# Fitting a minibinder to a glutaredoxin domain

A loop leucine sits at the centre of this site on the target, a glutaredoxin domain-containing protein. The binder, a 65-residue miniprotein, reaches it from all three of its helices.

Target sequence: MIEKKVKIYSTPFCVYCKMTKDFLKKNNISYEEFNVSEDEKAREEMTTKSHQLGVPVIEINGEIFVGFNRPELERALGLKK

Starting binder: SFEMLKYEYGYLGPVVKKNLGGNPTLEEMLEYIRRFMKKNKFSDKDIKRILSLARPVLEDFLANQ

Predicted complex (target, then binder):
Amino acid sequence: MIEKKVKIYSTPFCVYCKMTKDFLKKNNISYEEFNVSEDEKAREEMTTKSHQLGVPVIEINGEIFVGFNRPELERALGLKK
Amino acid sequence: SFEMLKYEYGYLGPVVKKNLGGNPTLEEMLEYIRRFMKKNKFSDKDIKRILSLARPVLEDFLANQ
């Protein structure tokens, strides 16, 4: 498994969502972004997968992370060896 | 903290108001969220917990619109 499939469920004005995206960009991680304030299907998907309503929610190869936790995201992305 | 809760849950105010239309009351907004969670198969216990987190954020939204 060489590539990571990353999804972020976010809103435009969420500080932790911005921090997460900036972290991913700095590390050259490609991601697909879903605006849960405008996309009802994405909102349902996020809540089903994470069992809560808050943003951000990050999915990395199917593993769900709630909120911006840099050490956990680094582990999941293989950025810390 | 309440500021962290606003960042995480703050989007719910505008979303719920848009879906309900008009000038919904706090209880109408909470009922919308309750029904959304039931549709997505949340337990009654989890719904109660999440509504308790959402309530102060929705109160703030209504007070500041």
């Amino acid at each position: 498994m060489i590539e990571k499939k990353v999804k972020i469920y976010s809103t435009p004005f969420c500080v932790y969502c911005k921090m997460t995206k900036d972290f991913l960009k700095k590390n050259n991680i490609s991601y697909e972004e879903f605006n849960v304030s405008e996309d009802e299907k994405a909102r349902e998907e996020m809540t089903t997968k994470s069992h809560q309503l808050g943003v951000p929610v990050i999915e990395i190869n199917g593993e769900i992370f709630v909120g911006f936790n840099r050490p956990e995201l680094e582990r999941a992305l293989g950025l810390k060896k | 903290s309440f500021e962290m809760l606003k960042y995480e849950y703050g989007y719910l105010g505008p979303v719920v108001k848009k879906n309900l239309g008009g000038n919904p009351t706090l209880e109408e907004m909470l009922e919308y969220i309750r029904r959304f969670m039931k549709k997505n198969k949340f337990s009654d216990k989890d719904i109660k917990r999440i509504l308790s987190l959402a309530r102060p954020v929705l109160e703030d939204f209504l007070a500041n619109q």

That leucine is the target's Leu53. Binder helix 1 runs past it, also touching target Tyr16 and Val55. Helix 2 meets the target helix bearing Glu44, Thr47 and Thr48, while helix 3 approaches target Gln52.

Every structure and binding outcome here comes from computational prediction, and none is measured. Each trial mutates the reference, meaning the best binder so far, and is compared with it.

## Helix 2 and its neighbours around the leucine

Q: How does binding shift, if at all, with Tyr9 to Ile and Phe36 to His?

A: It is predicted to shift sharply downward. In the reference, binder Tyr9 rests on target Leu53 and Gly54, and binder Phe36 lies against target Arg43, Glu44, Thr47 and Leu53. The variant cannot be placed reliably. Poorer cover for the leucine is a plausible cause, but neither mutation can be singled out.

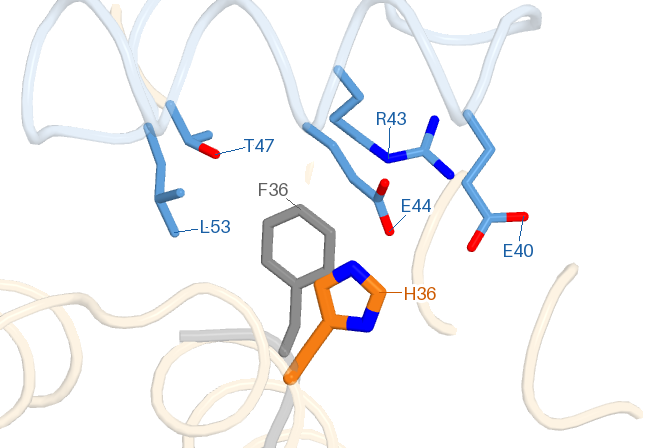
Phe36 to His, overlaid on the reference pose near target Arg43, Glu44, Thr47 and Leu53, with the old side chain gray, the new one orange and target residues blue. In every panel, a dashed line is a polar contact in that particular model; a bond that most other predictions lack is treated as absent in the text.

Q: Judge the Asn40 to Ala variant: does binding drop?

A: Yes, predicted binding drops. Binder Asn40 hydrogen-bonds to target Thr48, whereas the alanine variant has no dependable pose. A methyl group may be too short to reach this target helix.

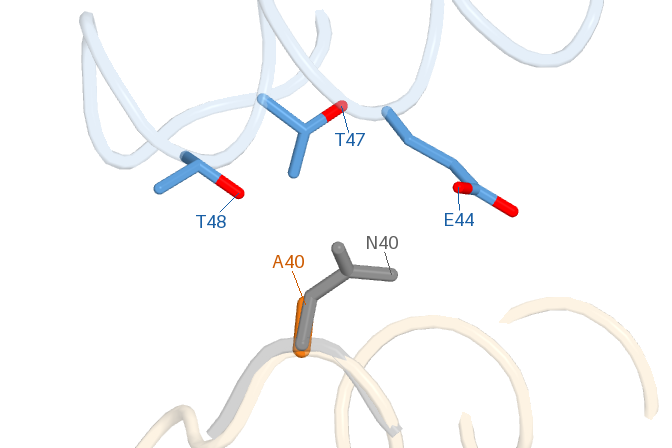
Asn40 to Ala, beside target Glu44, Thr47 and Thr48.

Q: Good or bad for binding: Asn40 to Gln with Ile50 to Glu?

A: Very good, by prediction, and this variant becomes the reference. Binder Gln40 keeps the hydrogen bond to target Thr48 and adds packing on target Glu44 and Thr47. On helix 3, Glu50 touches target Gln52 and Leu53 as isoleucine does, but also hydrogen-bonds to that leucine's backbone. Binder Arg49 gains a bond to the backbone of target His51. This trial alone cannot divide the credit.

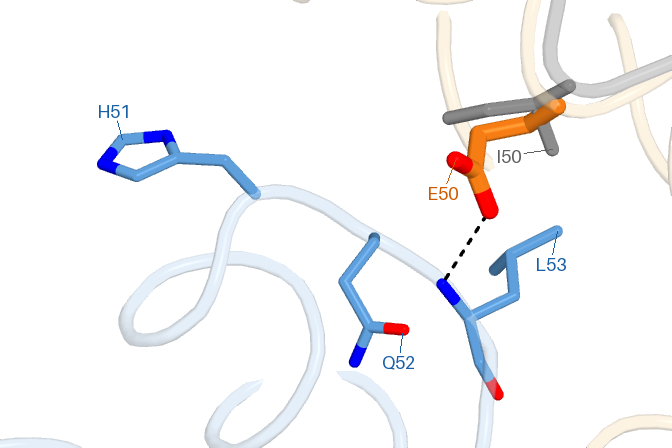
Ile50 to Glu, beside target His51, Gln52 and Leu53.

## Along helix 1

Q: Is Tyr7 to Ala with Asn19 to Lys a gain-of-affinity pair?

A: Yes, computed affinity improves, and both mutations are carried forward. Binder Ala7 keeps contact with target Tyr16 but lets go of target Val15. Where binder Asn19 only grazes target Arg43, Lys19 forms a salt bridge with target Glu40, although it sits near the arginine's like charge. The gain could come from the bridge, the reduced bulk or both.

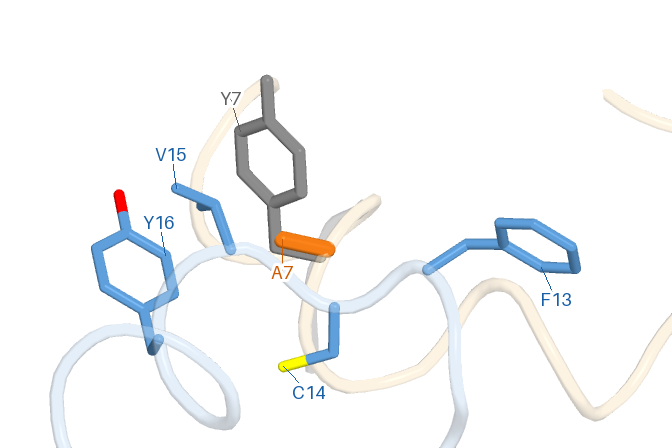
Tyr7 to Ala, beside target Val15 and Tyr16.

Q: Does Ala7 to Ile leave binding unchanged?

A: No, modelled binding goes down. Isoleucine reaches target Cys14 and Val15 as well as Tyr16, while binder Phe42, in a loop, loses target Gln52. A branched side chain may nudge the binder out of position, so extra contact need not mean a better fit.

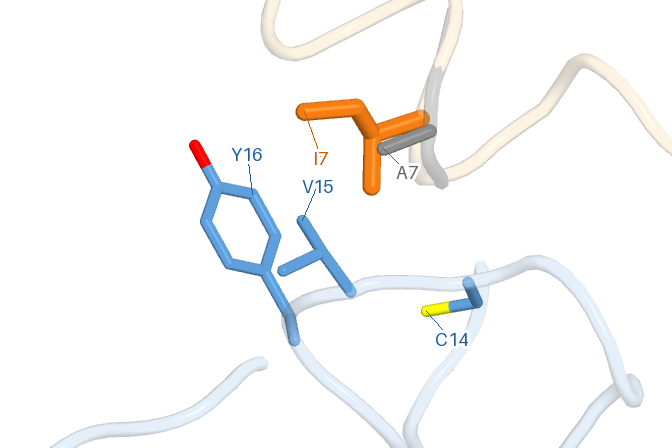
Ala7 to Ile, with target Cys14, Val15 and Tyr16.

Q: What's the verdict on Glu8 to Ile with Lys19 to His?

A: Unfavourable, with much weaker predicted binding. Binder Ile8 retains the backbone-to-backbone hydrogen bond with target Val55, but its packing moves from that valine to target Gly54. Binder His19 gives up the salt bridge to target Glu40, and binder Arg49 loses its bond to target His51. Either mutation could be responsible.

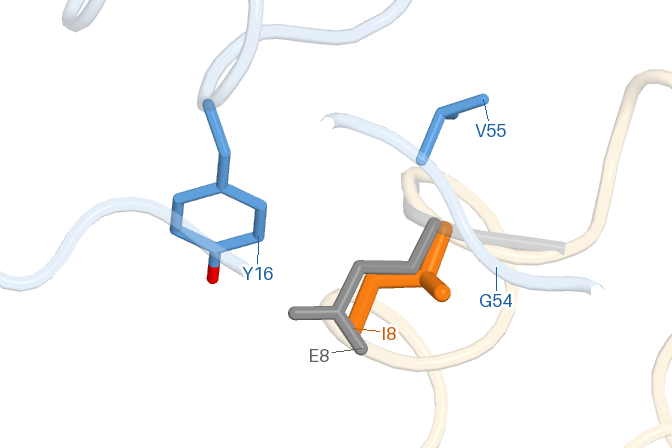
Glu8 to Ile, with target Tyr16, Gly54 and Val55.

## The target loop from His51 to Val55

Q: Can you tell how binding shifts, if at all, with Arg49 to Lys?

A: It shifts downward in the prediction. Binder Arg49 hydrogen-bonds to the backbone of target His51, while lysine finds no lasting partner on the target. Both are positive, so arginine's longer reach and broader hydrogen-bonding group probably matter more than charge alone.

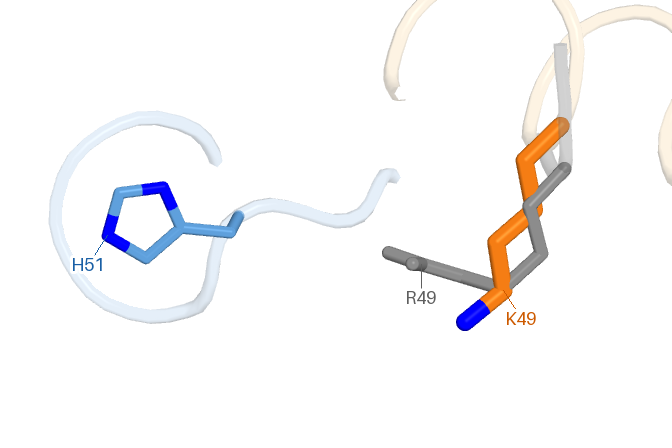
Arg49 to Lys, near target His51.

Q: Judge Glu50 to Leu: does binding to the target drop?

A: Yes, it is predicted to drop steeply. Leucine still touches target Leu53 but loses target Gln52, and its side chain cannot hydrogen-bond to the loop backbone. Binder Glu8 also stops packing against target Val55. The carboxylate may be anchoring the binder on this loop.

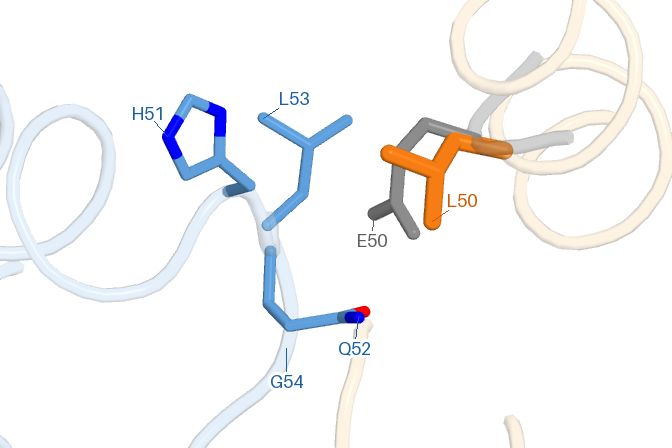
Glu50 to Leu, alongside target His51 through Gly54.

Q: Good or bad for binding: Glu8 to Trp?

A: Bad, as modelled. The backbone hydrogen bond to target Val55 survives, but the large ring leans on target Tyr16 instead of the valine. Binder Phe42 also loses target Gln52. The aromatic contact apparently fails to repay these losses.

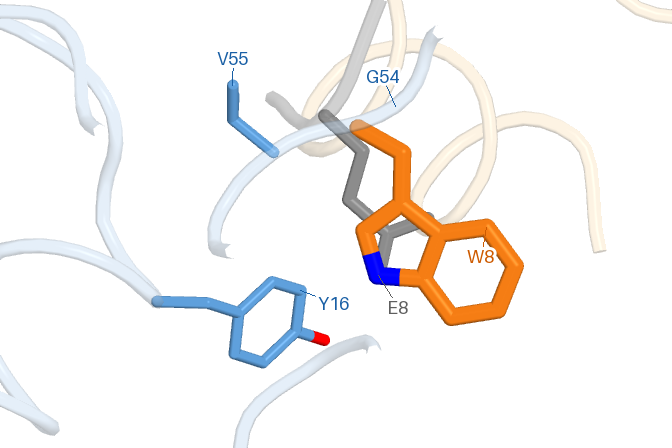
Glu8 to Trp, near target Tyr16, Gly54 and Val55.

Q: Is Glu50 to Met a gain-of-affinity mutation?

A: No, it greatly reduces predicted affinity. Methionine preserves packing on target Gln52 and Leu53 but lacks the hydrogen bond to the backbone. Binder Glu8, Phe42 and Arg49 also lose contacts along the loop. As with leucine, packing seems a poor substitute for a hydrogen-bond acceptor here.

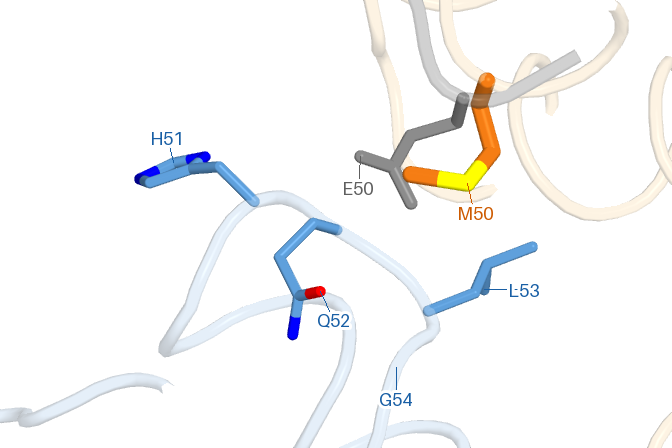
Glu50 to Met, alongside target His51 through Gly54.

Q: Do Glu8 to Met and Gln40 to Met together leave binding unchanged?

A: Yes, computed binding is about the same, and the reference stays. Binder Met8 keeps both packing and backbone bonding with target Val55 and adds target Tyr16. Binder Met40 rests on target Glu44 without glutamine's hydrogen bonds, while binder Lys39 gains a salt bridge to that glutamate. The mutations may each be neutral, or they may cancel.

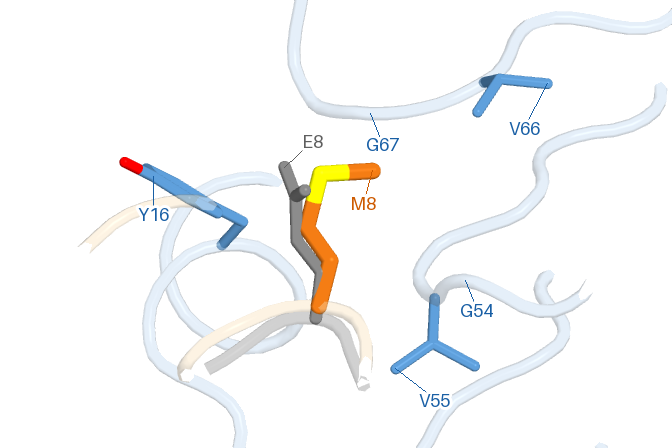
Glu8 to Met, with target Tyr16, Gly54, Val55, Val66 and Gly67.

## The side chains covering target Leu53

Q: What's the verdict on Ala7 to Leu with Tyr9 to Trp?

A: Unfavourable: binding is expected to be far weaker. Binder Leu7 only brushes target Tyr16, against which alanine packs, and binder Met4 loses that tyrosine. Binder Trp9 keeps the old contacts with target Leu53 and Gly54. Added bulk at either position may displace helix 1.

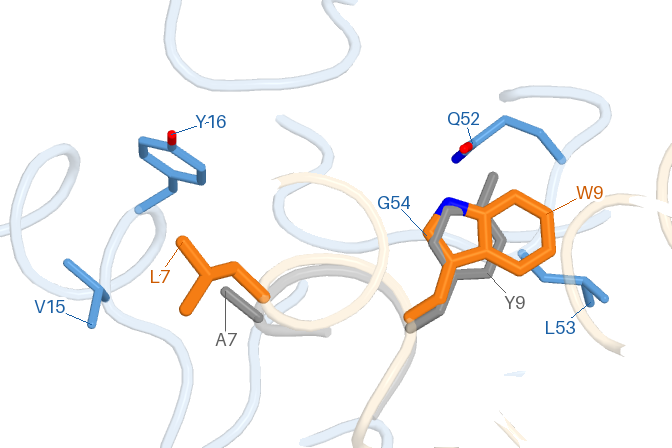
Ala7 to Leu and Tyr9 to Trp, near target Tyr16, Leu53 and Gly54.

Q: Which way does binding shift, if at all, with Phe36 to Trp and Met37 to His?

A: Far downward, by prediction. Both original helix 2 residues touch target Leu53, and the variant has no trustworthy pose to inspect. A larger ring or a more polar neighbour could spoil the nonpolar fit, but their effects are not separated.

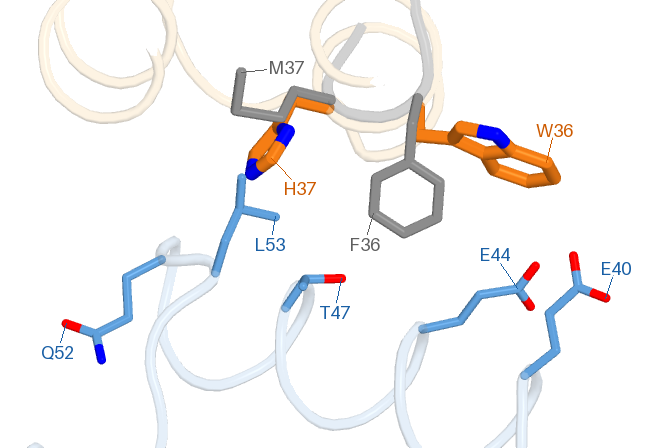
Phe36 to Trp and Met37 to His, overlaid on the reference pose near target Glu44, Thr47 and Leu53.

## Between target Tyr16 and the loop

Q: Judge the Glu8 to Leu variant: does binding drop?

A: Yes, modelled binding drops. Like tryptophan, leucine keeps the backbone bond to target Val55 but trades packing there for target Tyr16. Binder Met4 loses that tyrosine and binder Tyr11 loses target Ser37, suggesting that helix 1 sits less well.

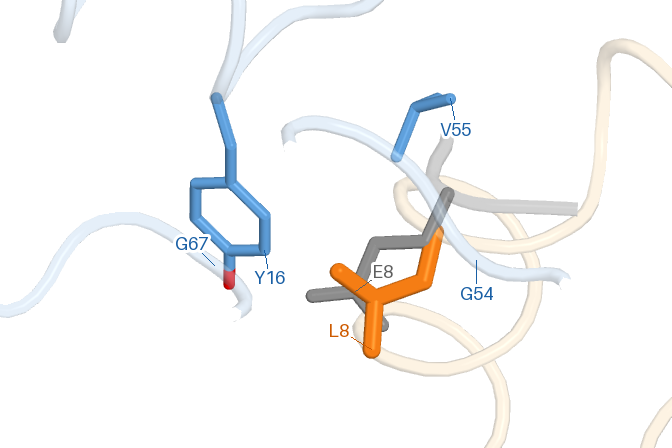
Glu8 to Leu, near target Tyr16, Gly54 and Val55.

Q: Good or bad for binding: Glu8 to Arg?

A: Good, in the prediction, and Arg8 joins the reference. It keeps glutamate's packing and backbone pairing with target Val55 while also lying against target Tyr16 and Gly54. It adds hydrogen bonds to target Gln52 and the valine's backbone, though binder Tyr11 stops packing on target Leu53. A long, flexible stem with a polar tip appears to suit this mixed surface.

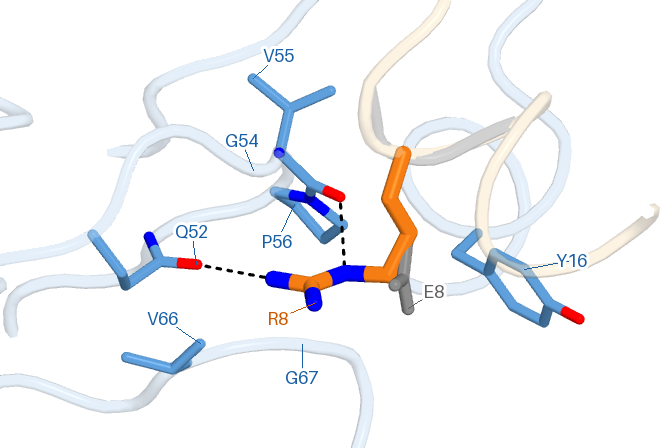
Glu8 to Arg, near target Tyr16, Gln52, Gly54 and Val55.

Q: Does Glu50 to Asp bring a gain in affinity?

A: No, it lowers computed affinity. Aspartate keeps the packing on target Gln52 and Leu53 and the bond to the backbone, so its own contacts do not explain the decline. Binder Arg8 does lose packing on target Val55, perhaps because the binder shifts to accommodate the shorter acid.

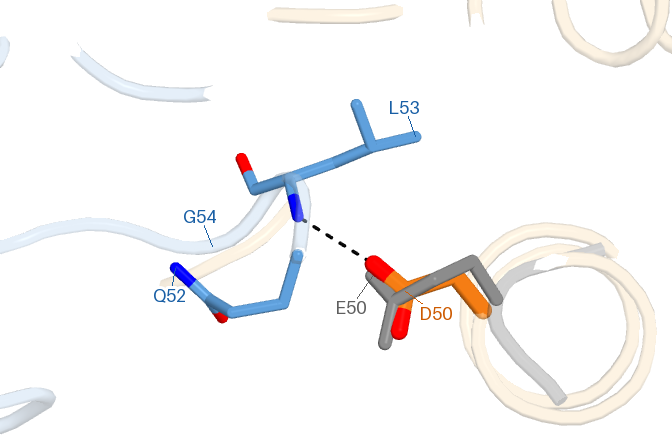
Glu50 to Asp, beside target Gln52, Leu53 and Gly54.

Q: Does Ala7 to Leu with Arg49 to Leu leave binding unchanged?

A: No, predicted binding goes down. Binder Leu7 adds target Val15 to the contact with target Tyr16, but binder Leu49 loses the bond to target His51 and makes no stable replacement. This echoes the lysine result at position 49, although either mutation may contribute.

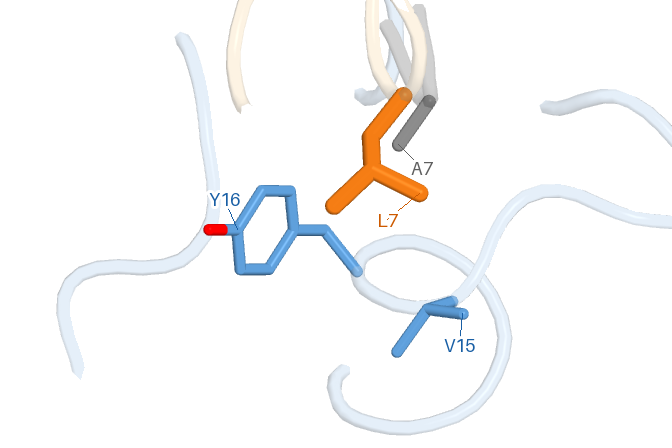
Ala7 to Leu, beside target Val15 and Tyr16.

Q: What's the verdict on Ala7 to Tyr with Tyr9 to Ser?

A: Strongly unfavourable for predicted binding, and the variant's placement is uncertain. Tyrosine restores the starting bulk near target Tyr16, while serine removes the ring that covers target Leu53 and Gly54. Losing that ring is a plausible cause, but it is not tested alone.

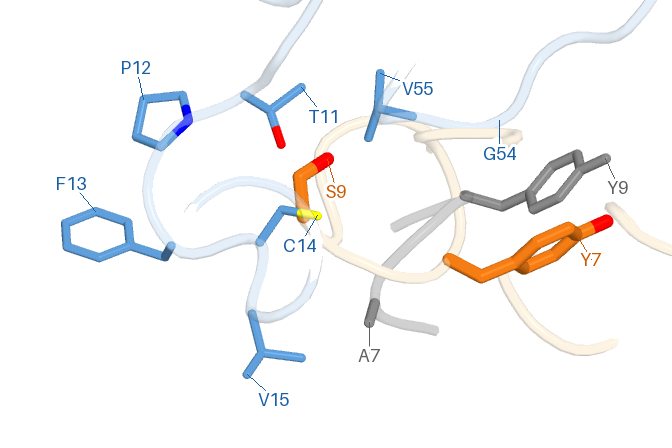
Ala7 to Tyr and Tyr9 to Ser, overlaid on the reference pose near target Cys14, Val15, Gly54 and Val55.

## The target helix at Glu44

Q: How does binding shift, if at all, with Gln40 to His?

A: It shows no clear shift in the prediction, so the reference keeps Gln40. Histidine still lies against target Glu44 but lacks the hydrogen bonds to target Thr47 and Thr48. Alongside the alanine and methionine variants, this suggests that reaching the helix matters more than any particular bond.

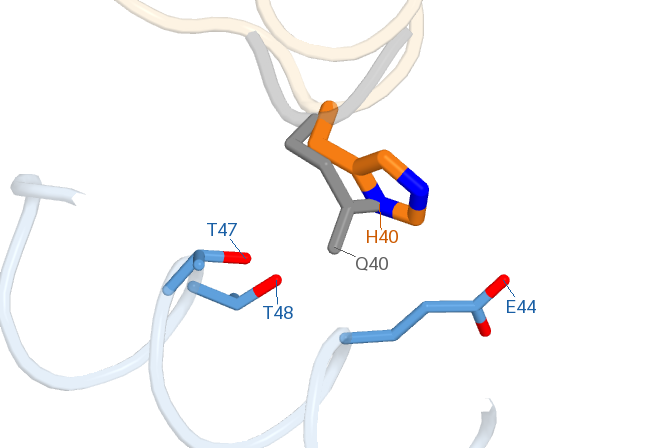
Gln40 to His, beside target Glu44, Thr47 and Thr48.

## The whole interface

The best design of the series carries Tyr7 to Ala, Glu8 to Arg, Asn19 to Lys, Asn40 to Gln and Ile50 to Glu. It ranks far above the start in predicted binding, and its interface is modelled with confidence.

Final binder: SFEMLKARYGYLGPVVKKKLGGNPTLEEMLEYIRRFMKKQKFSDKDIKRELSLARPVLEDFLANQ

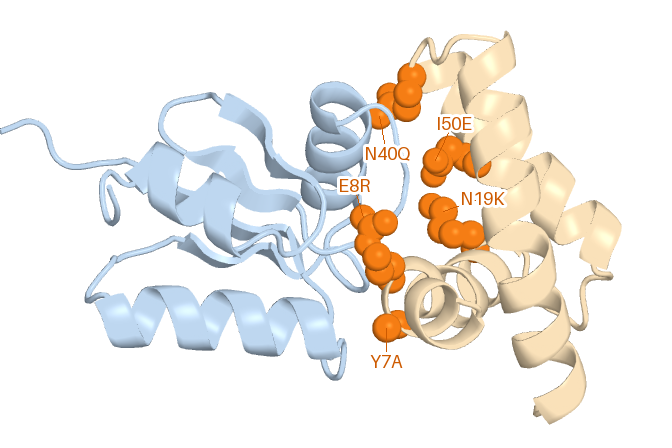
The final complex, with the target pale blue, the binder pale orange and side chains that differ from the start as orange spheres.

The predictions favour a binder that surrounds target Leu53 with nonpolar surface while hydrogen-bonding to the backbone of its loop. Binder Tyr9, Leu12, Phe36 and Met37 provide the cover. Variants that alter this group fare much worse, though all are double mutants and Leu12 is never varied.

The loop's hydrogen bonds come from binder Arg8, Tyr11, Arg49 and Glu50. Position 50 favours glutamate, with aspartate worse and leucine or methionine far worse. Position 49 prefers arginine to lysine. Position 8 does best with arginine, which adds polar contacts while staying against target Val55.

At the edges, the predictions favour a small residue at binder position 7 and lysine at 19 facing target Glu40, although the lysine's contribution is never isolated. Position 40 tolerates some variety, provided the side chain reaches the target helix. They argue against adding bulk at 7, trimming 40 to alanine, or placing a hydrophobic residue at 8 that abandons target Val55.